The starting design is a 64-residue minibinder that lays two helices against strands and loops of its target, a DUF866-domain-containing protein from Agaricomycotina. Nothing described here has been made or assayed; structures and outcomes alike are computed.

Target sequence: MVFLVLSISADLENVKEFQPASDDFDYLFKVKCTSCNEEHKKWITMNRTEIYEVSGGKHSTANFVWRCGLCKRESSAKFDPASPVKPYSSANGEVKPLVTIECRGLEFIDFDPKGDWKCFGIDSNLPFEVHLDDSEWTDYDEKAAQPVGITNIESQWTRG

Starting binder: NRAKAEAFKAKLFRWMERAAERGDKRKLLKLYFFYLRYLRHHGMYSEGLKREAEQLVKDVFARN

The two are predicted to dock like this:
Amino acid sequence: MVFLVLSISADLENVKEFQPASDDFDYLFKVKCTSCNEEHKKWITMNRTEIYEVSGGKHSTANFVWRCGLCKRESSAKFDPASPVKPYSSANGEVKPLVTIECRGLEFIDFDPKGDWKCFGIDSNLPFEVHLDDSEWTDYDEKAAQPVGITNIESQWTRG
Amino acid sequence: NRAKAEAFKAKLFRWMERAAERGDKRKLLKLYFFYLRYLRHHGMYSEGLKREAEQLVKDVFARN
């Protein structure tokens, strides 16, 4: 069992607390089998609210279960319940932890930030719905009379 | 500092261009007026820059 940490960085313009919009966010990951190094053919989806049983384990559950097509080993991954999502705020685009995943037999190698996020105006506290399809978002904060935006979203995986 | 102000100026103009491409007139106007204020506040205003941004607005409002 290994803990992996997904961390992100982004350039925030006049916003704070950039985070997935809700607990049913569909995280898009690229993974590989650690037994034979076979990469999963597709981007996989993990969602905190979608729970599956792990074979051969009594009361074992995960958010993703995969049997490698090459070596036939079953692997699994689960969001660490002790590590809630951390909203992202940064003045300098620093890399910060977002989520931690407990995994067995697989490794996470990439992340696609596509999906529904949210943030808040830094001066106004207005909530913004952030729909990412090209890794960039911009809008206008009517209360603060200034533009808002999120650009240069990057990610990395490290061991916990 | 001036380098950060120049970088954000460029980002604002790119955002105006994207709003114009999408035909988002309301967002484009809000960005345009903020852009002019930003230029003046940072001592970067010129009639050339104003005309360039104004042309984006005119082009969008000239379309259906």

On the binder's first helix, Trp15 rests on target residues Glu13, Thr138, Pro147, Val148 and Gly149, with Phe8 and Leu12 packing nearby. On the second, Phe34 lies against the target's Gln146 and Pro147. Around these nonpolar side chains, binder lysines and arginines pair with the target's Glu13, Glu136 and Glu142. All changes below are in the binder, and each variant is built from and compared with the reference, the best design up to that point.

Lys11Leu/Tyr38Phe replaces a lysine that forms a salt bridge with target Glu13 and a tyrosine with no lasting target contact. Predicted affinity is essentially unchanged, and the starting design remains the reference. The binder docks differently, with neither new residue engaged, so the tie says little about the worth of the original salt bridge.

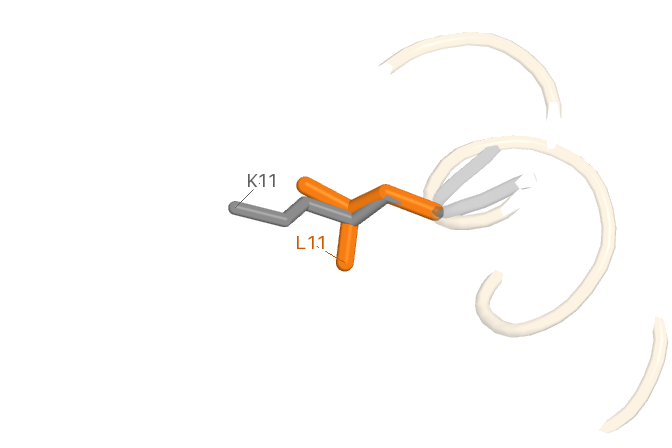
Lys11Leu, with the old binder overlaid on the new pose, shows the old side chain in gray and the new in orange; target residues, blue in close-ups, are too distant to appear. Dashes in these pictures mark polar contacts in a single prediction; the text follows the consensus of the predictions, so the two can differ.

Arg14Lys/Trp15Leu/Lys30Glu alters the central tryptophan and the partners of target Glu136 and Glu142. The variant performs about as well as the reference in silico and is not kept. It too settles elsewhere, with all three new side chains lacking steady contacts, so leucine has not been shown to do the tryptophan's job.

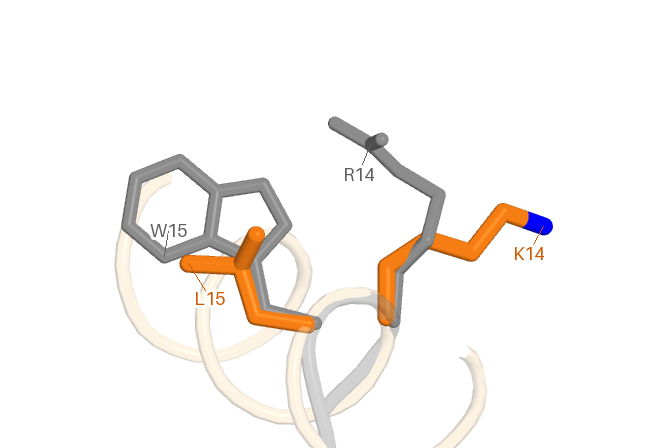
Trp15Leu and Arg14Lys appear with the old binder overlaid on the new pose and no target residue in range.

In Lys11Arg/Arg14Ile/Arg26Lys, the original residues pair with target Glu13, Glu136 and Glu142, respectively. Predicted affinity falls sharply, and the binder cannot be placed reliably. Isoleucine cannot form a salt bridge, and the other two changes keep the charge but alter its reach; any of them may contribute.

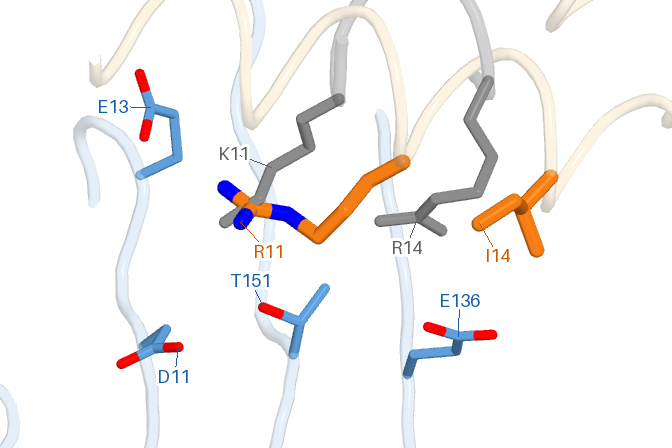
Lys11Arg and Arg14Ile are shown with target Asp11, Glu13, Glu136 and Thr151.

Leu12Met/Arg26Met changes a leucine lying on target Pro147 and an arginine paired with target Glu142. It is predicted to weaken binding. No dependable complex emerges, though the loss of a positive charge facing an acidic surface is a plausible cost.

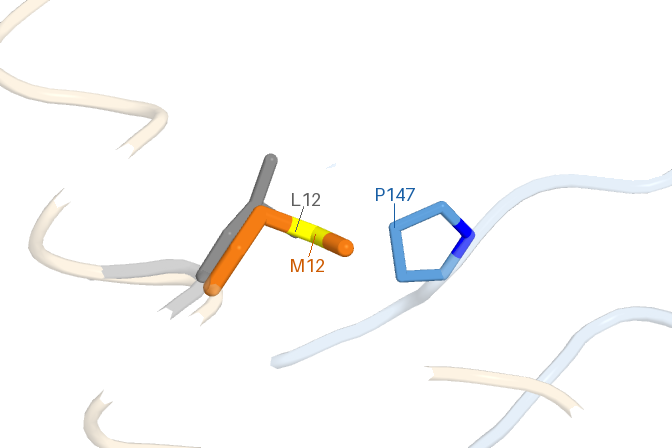
Leu12Met is shown beside target Pro147.

Phe8His/Trp15Leu/Arg26Asp replaces the ring against target Glu13, the broadly packed tryptophan and a partner of target Glu142. This variant underperforms by a wide margin in silico, and its placement is uncertain. Less nonpolar surface and an acid where the target offers an acid could both be responsible.

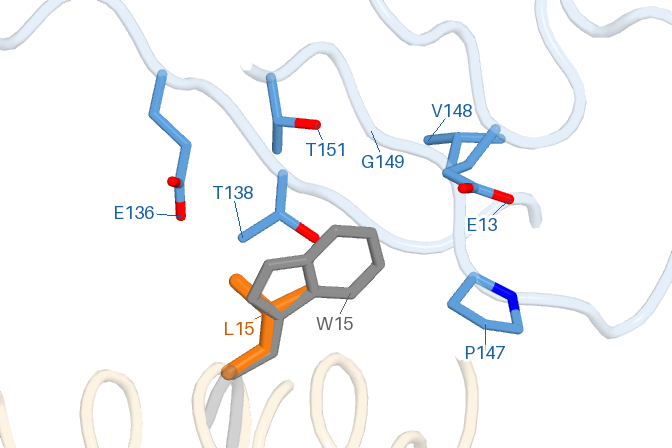
Trp15Leu, overlaid on the reference pose, is shown with target residues including Glu13, Thr138, Pro147 and Gly149.

Arg26Ala/Lys30Ile substitutes both residues that pair with target Glu142, of which Lys30 also leans on target Tyr140. Predicted affinity drops. The model offers no trustworthy geometry, but neither new side chain could balance the glutamate's charge.

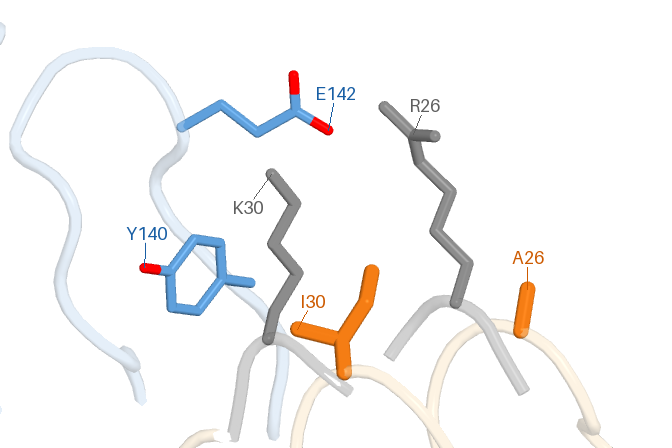
Lys30Ile and Arg26Ala are shown with target Tyr140 and Glu142.

Lys30Tyr/Phe34Ile changes that same lysine and the ring covering target Gln146 and Pro147. Binding is predicted to weaken, with no well-defined docking. Lost charge and lost aromatic packing are both candidates, and this pair cannot separate them.

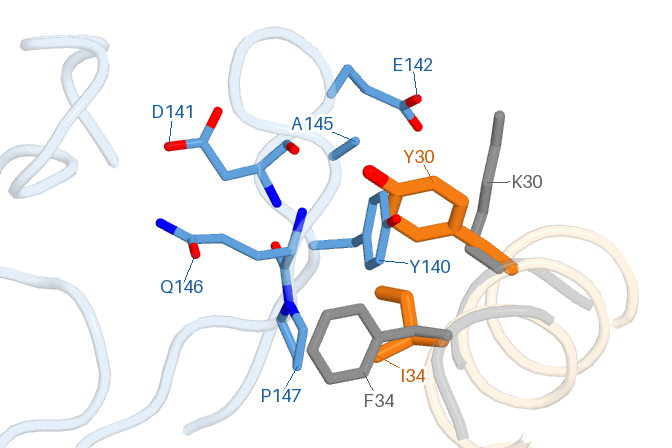
Phe34Ile and Lys30Tyr, overlaid on the reference pose, appear with target residues including Tyr140, Glu142, Gln146 and Pro147.

Lys11Glu/Leu12Phe/Lys30Phe acts on residues that meet target Glu13, Pro147 and Glu142, respectively. The variant underperforms in silico and has no reliable binding mode. It makes the binder's face considerably less positive, which probably suits this acidic site poorly.

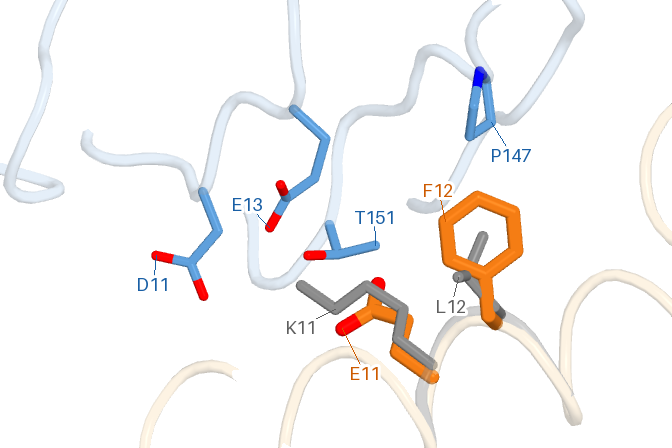
Lys11Glu and Leu12Phe, overlaid on the reference pose, appear with target Asp11, Glu13, Pro147 and Thr151.

Leu12Phe/Arg14Lys exchanges the leucine on target Pro147 and an arginine paired with target Glu136. Predicted affinity falls. Both changes preserve the general character of the side chain, and without a credible pose, contacts cannot explain the loss.

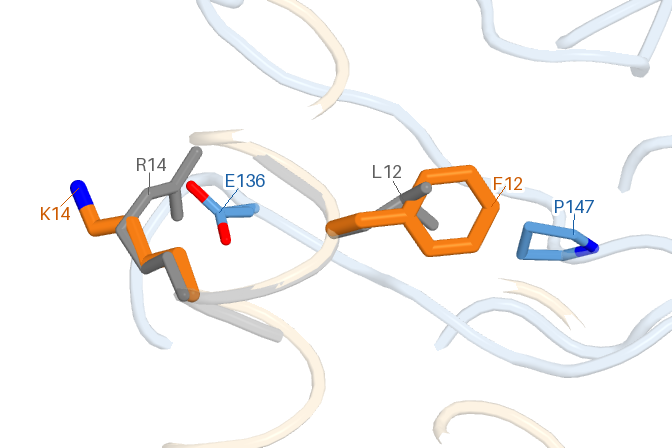
Arg14Lys and Leu12Phe, overlaid on the reference pose, appear with target Glu136 and Pro147.

Lys11Gly/Lys27Asp replaces the partner of target Glu13 and a lysine that hydrogen-bonds to the backbone of target Thr138. Computed binding stays about level, and the reference stands. The binder takes another position in which neither new residue holds the target, so the comparison is between different interfaces.

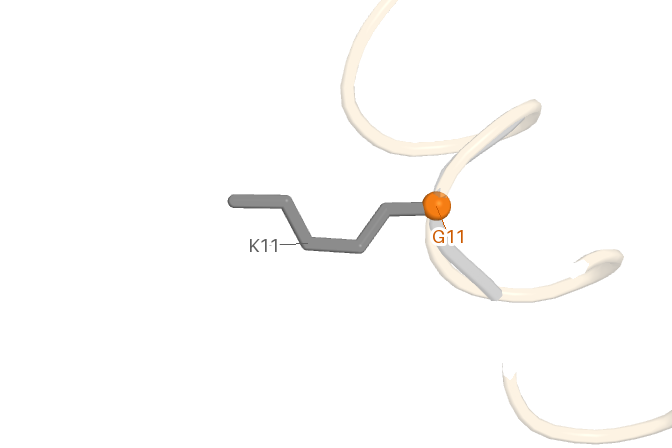
Lys11Gly appears with the old binder overlaid on the new pose and no target residue nearby.

Phe8Asn/Arg37Lys changes the ring against target Glu13 and an arginine bonded to the backbone of target Ala145. Predicted affinity rises greatly, and this variant becomes the reference. The binder shifts: Asn8 hydrogen-bonds to target Asn14 and touches Pro147, while Lys37 lies along target Tyr140 and pairs with Glu142. Lysine suits such a spot, offering methylene groups to the ring and a charged tip to the acid.

Elsewhere, binder Lys4 and Arg22 gain salt bridges to target Asp123 and Glu136. Binder Arg14 and Arg26 lose theirs, Lys27 gives up its backbone bond, and Asp24 approaches the like-charged target Asp134. The gain probably reflects this whole reseating and cannot be assigned to either change alone.

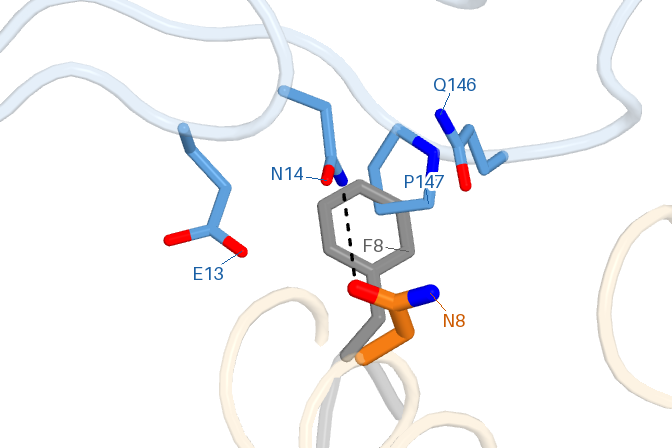
Phe8Asn, with the old binder overlaid on the new pose, is shown among target Glu13, Asn14, Gln146 and Pro147.

Lys30Arg/Tyr38His alters a lysine now hydrogen-bonded to target Thr138 and a tyrosine now resting on target Tyr140, Gln146 and Pro147. It is predicted to strengthen binding, and both changes carry forward. Arg30 keeps the bond to the Thr138 backbone, and His38 both packs against Tyr140 and hydrogen-bonds to it. That bond, with added packing of binder Lys37 against target Glu142, may outweigh the contacts lost, which include those to target Gly149 and Asp134.

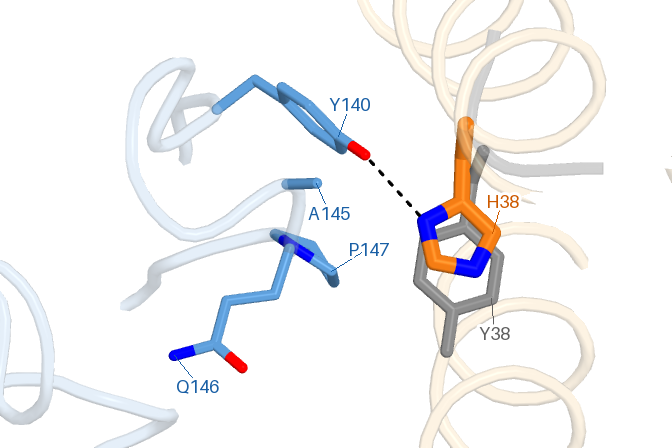
Tyr38His is shown with target Tyr140, Ala145, Gln146 and Pro147.

Lys11Leu/Arg18Glu replaces the lysine paired with target Glu13 and an arginine that has no persistent contact in this reference. Predicted affinity falls steeply. The binder adopts a different orientation, with neither new residue engaged. Removing two positive charges and adding a negative one may undermine the reference's fit against an acidic surface.

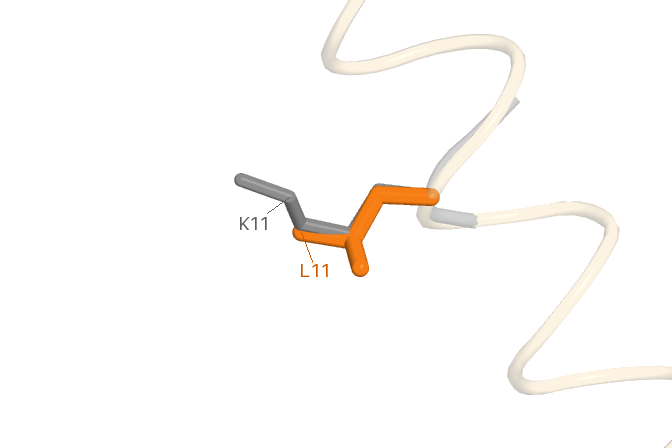
Lys11Leu appears with the old binder overlaid on the new pose and no target residue close enough to draw.

Asn8His/Lys37Arg changes the asparagine on target Pro147 and the lysine spanning target Tyr140 and Glu142. The computed result is roughly a tie, so neither change is retained. His8 bonds to target Asn14 and packs against Gln146 and Pro147; Arg37 keeps the salt bridge but leaves Tyr140. Binder Arg30 gains target Asp139 as a partner while binder Lys4 loses its contacts, so gains and losses seem to cancel.

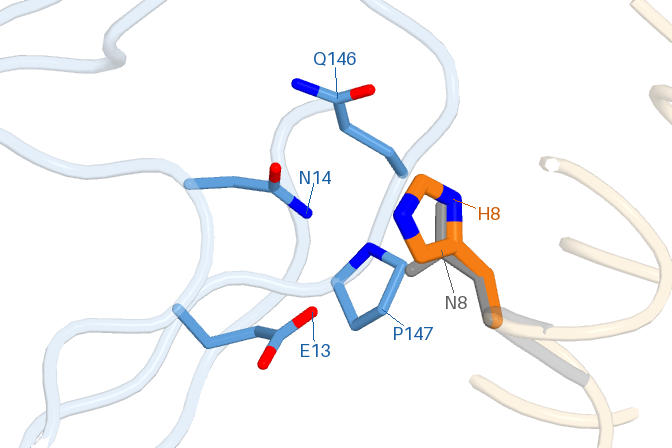
Asn8His is shown with target Glu13, Asn14, Gln146 and Pro147.

Arg22Met/Lys37Leu puts nonpolar residues in place of those paired with target Glu136 and Glu142. It is predicted to weaken binding severely, and no convincing complex is obtained. Neither replacement can form a salt bridge, which suggests that at least one of these pairs matters.

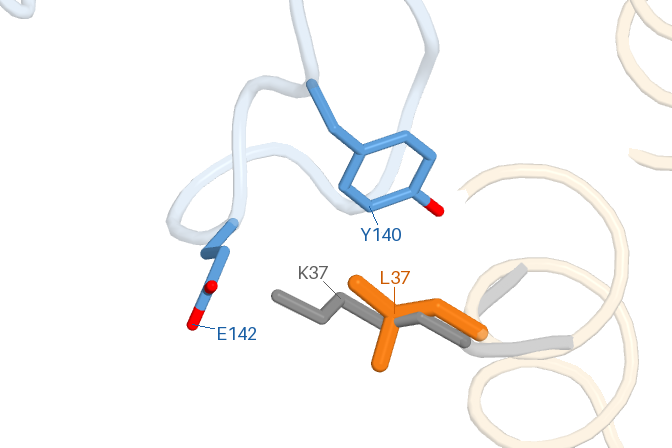
Lys37Leu is shown with target Tyr140 and Glu142.

Lys4Arg/Asn8Gly/His41Glu changes a lysine contacting target Asp123 and Gln146, the asparagine on target Pro147, and a histidine that packs against target Tyr140 and Ala145 and bonds to Glu142. The variant outperforms the reference in silico and takes its place. Arg4 keeps the Asp123 salt bridge, Gly8 only grazes Pro147, and Glu41 hydrogen-bonds to Tyr140 despite lying near the like-charged Glu142. Binder Trp15 regains target Gly149, and binder Arg30 pairs with target Asp139. Those two contacts also arise in the tied Asn8His/Lys37Arg variant, so they may help but do not settle the cause.

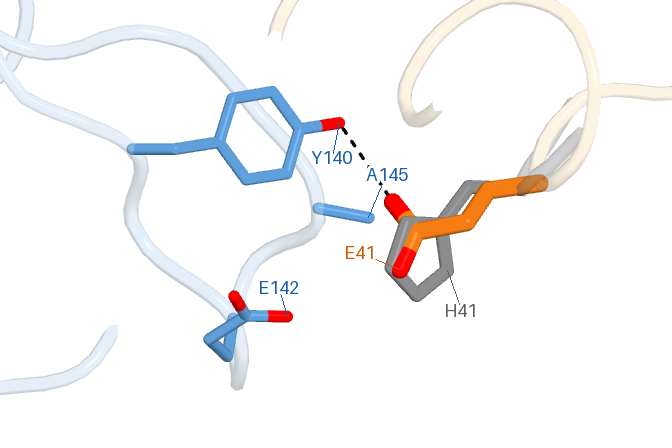
His41Glu is shown with target Tyr140, Glu142 and Ala145.

Leu12Trp/Trp15Gly alters the two nonpolar residues over target Pro147, in effect moving the indole one helical turn away from target Thr138, Val148 and Gly149. Predicted affinity drops far below the reference. The binder docks differently, and neither position maintains contact. A tryptophan at 12 apparently cannot stand in for the one at 15, and glycine may also loosen the helix.

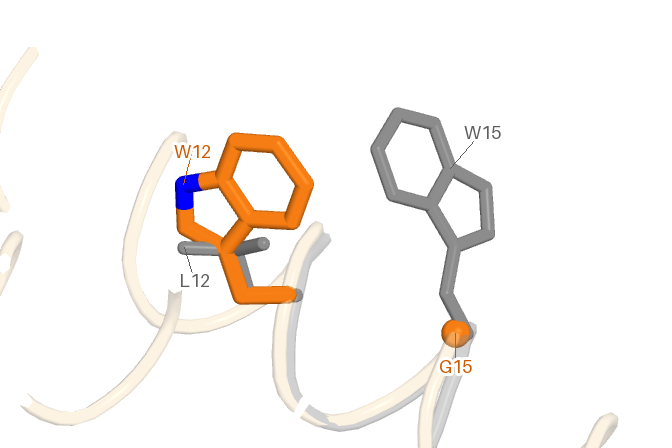
Trp15Gly and Leu12Trp appear with the old binder overlaid on the new pose and no target residue in range.

Gly8Asn/Lys11Leu/Leu12Phe replaces the glycine skimming target Pro147, the lysine paired with target Glu13 and the leucine on Pro147. It underperforms heavily in silico, although all three new residues reach the target. Asn8 bonds to target Asn14, Leu11 lies against target Glu13, Phe12 meets target Tyr140, and each touches Pro147. However, the Glu13 salt bridge is gone, binder His38 loses its bond to Tyr140, and binder Lys37 no longer packs against target Glu142. Extra nonpolar contact seems a poor trade for these specific interactions.

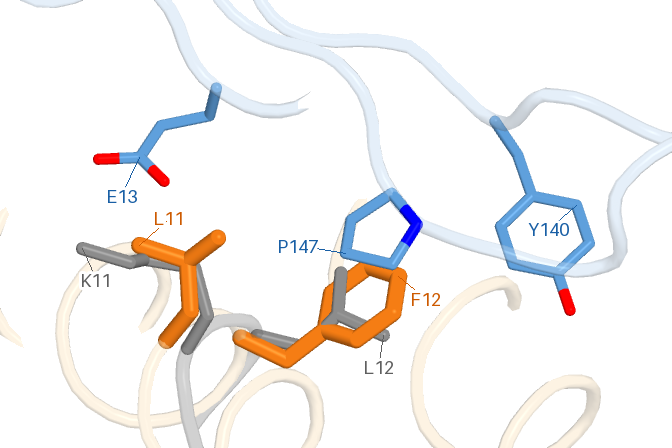
Leu12Phe and Lys11Leu are shown with target Glu13, Tyr140 and Pro147.

The best design overall is the start with Lys4Arg/Phe8Gly/Lys30Arg/Arg37Lys/Tyr38His/His41Glu. Its predicted binding is far stronger than that of the starting design, and its interface is modelled with confidence.

Final binder: NRARAEAGKAKLFRWMERAAERGDKRKLLRLYFFYLKHLREHGMYSEGLKREAEQLVKDVFARN

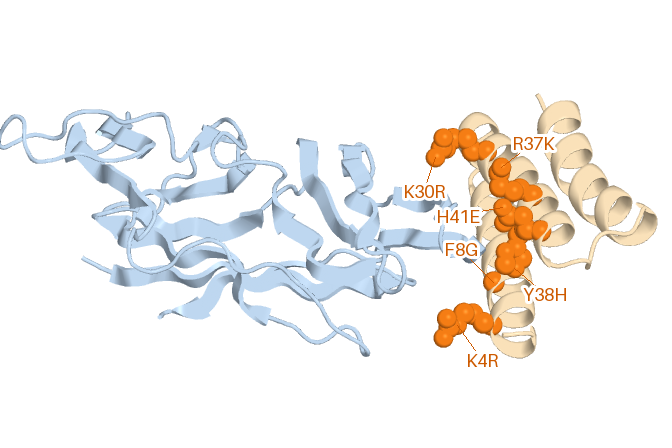
The final complex shows the target in pale blue and the binder in pale orange, with side chains that differ from the start as orange spheres.

Against this target, the predictions favor a compact nonpolar center bordered by positive charge. At the center, binder Trp15 covers target Glu13, Thr138 and Pro147 through Gly149, with Leu12 beside it on Pro147. At the border, basic side chains meet the target's acids: Arg4 with Asp123, Lys11 with Glu13, Arg22 with Glu136, Lys27 with Asp134 and Glu136, Arg30 with Asp139, and Lys37 with Glu142. Target Tyr140 provides a second anchor, taking packing from binder Phe34, Lys37 and His38 and hydrogen bonds from His38 and Glu41, while binder His42 bonds to the backbone of target Ala145. Binder position 8 accommodates glycine or a polar residue.

The predictions disfavor nonpolar or acidic replacements for the paired basic residues, although an acid with its own hydrogen bond, like Glu41, can be tolerated. They also argue for keeping Trp15, whose removal always comes with an altered or uncertain pose, and Leu12, since every variant with methionine or an aromatic there fares worse. Because all changes come in groups, these preferences are best supported as a combination and are less certain for any single residue.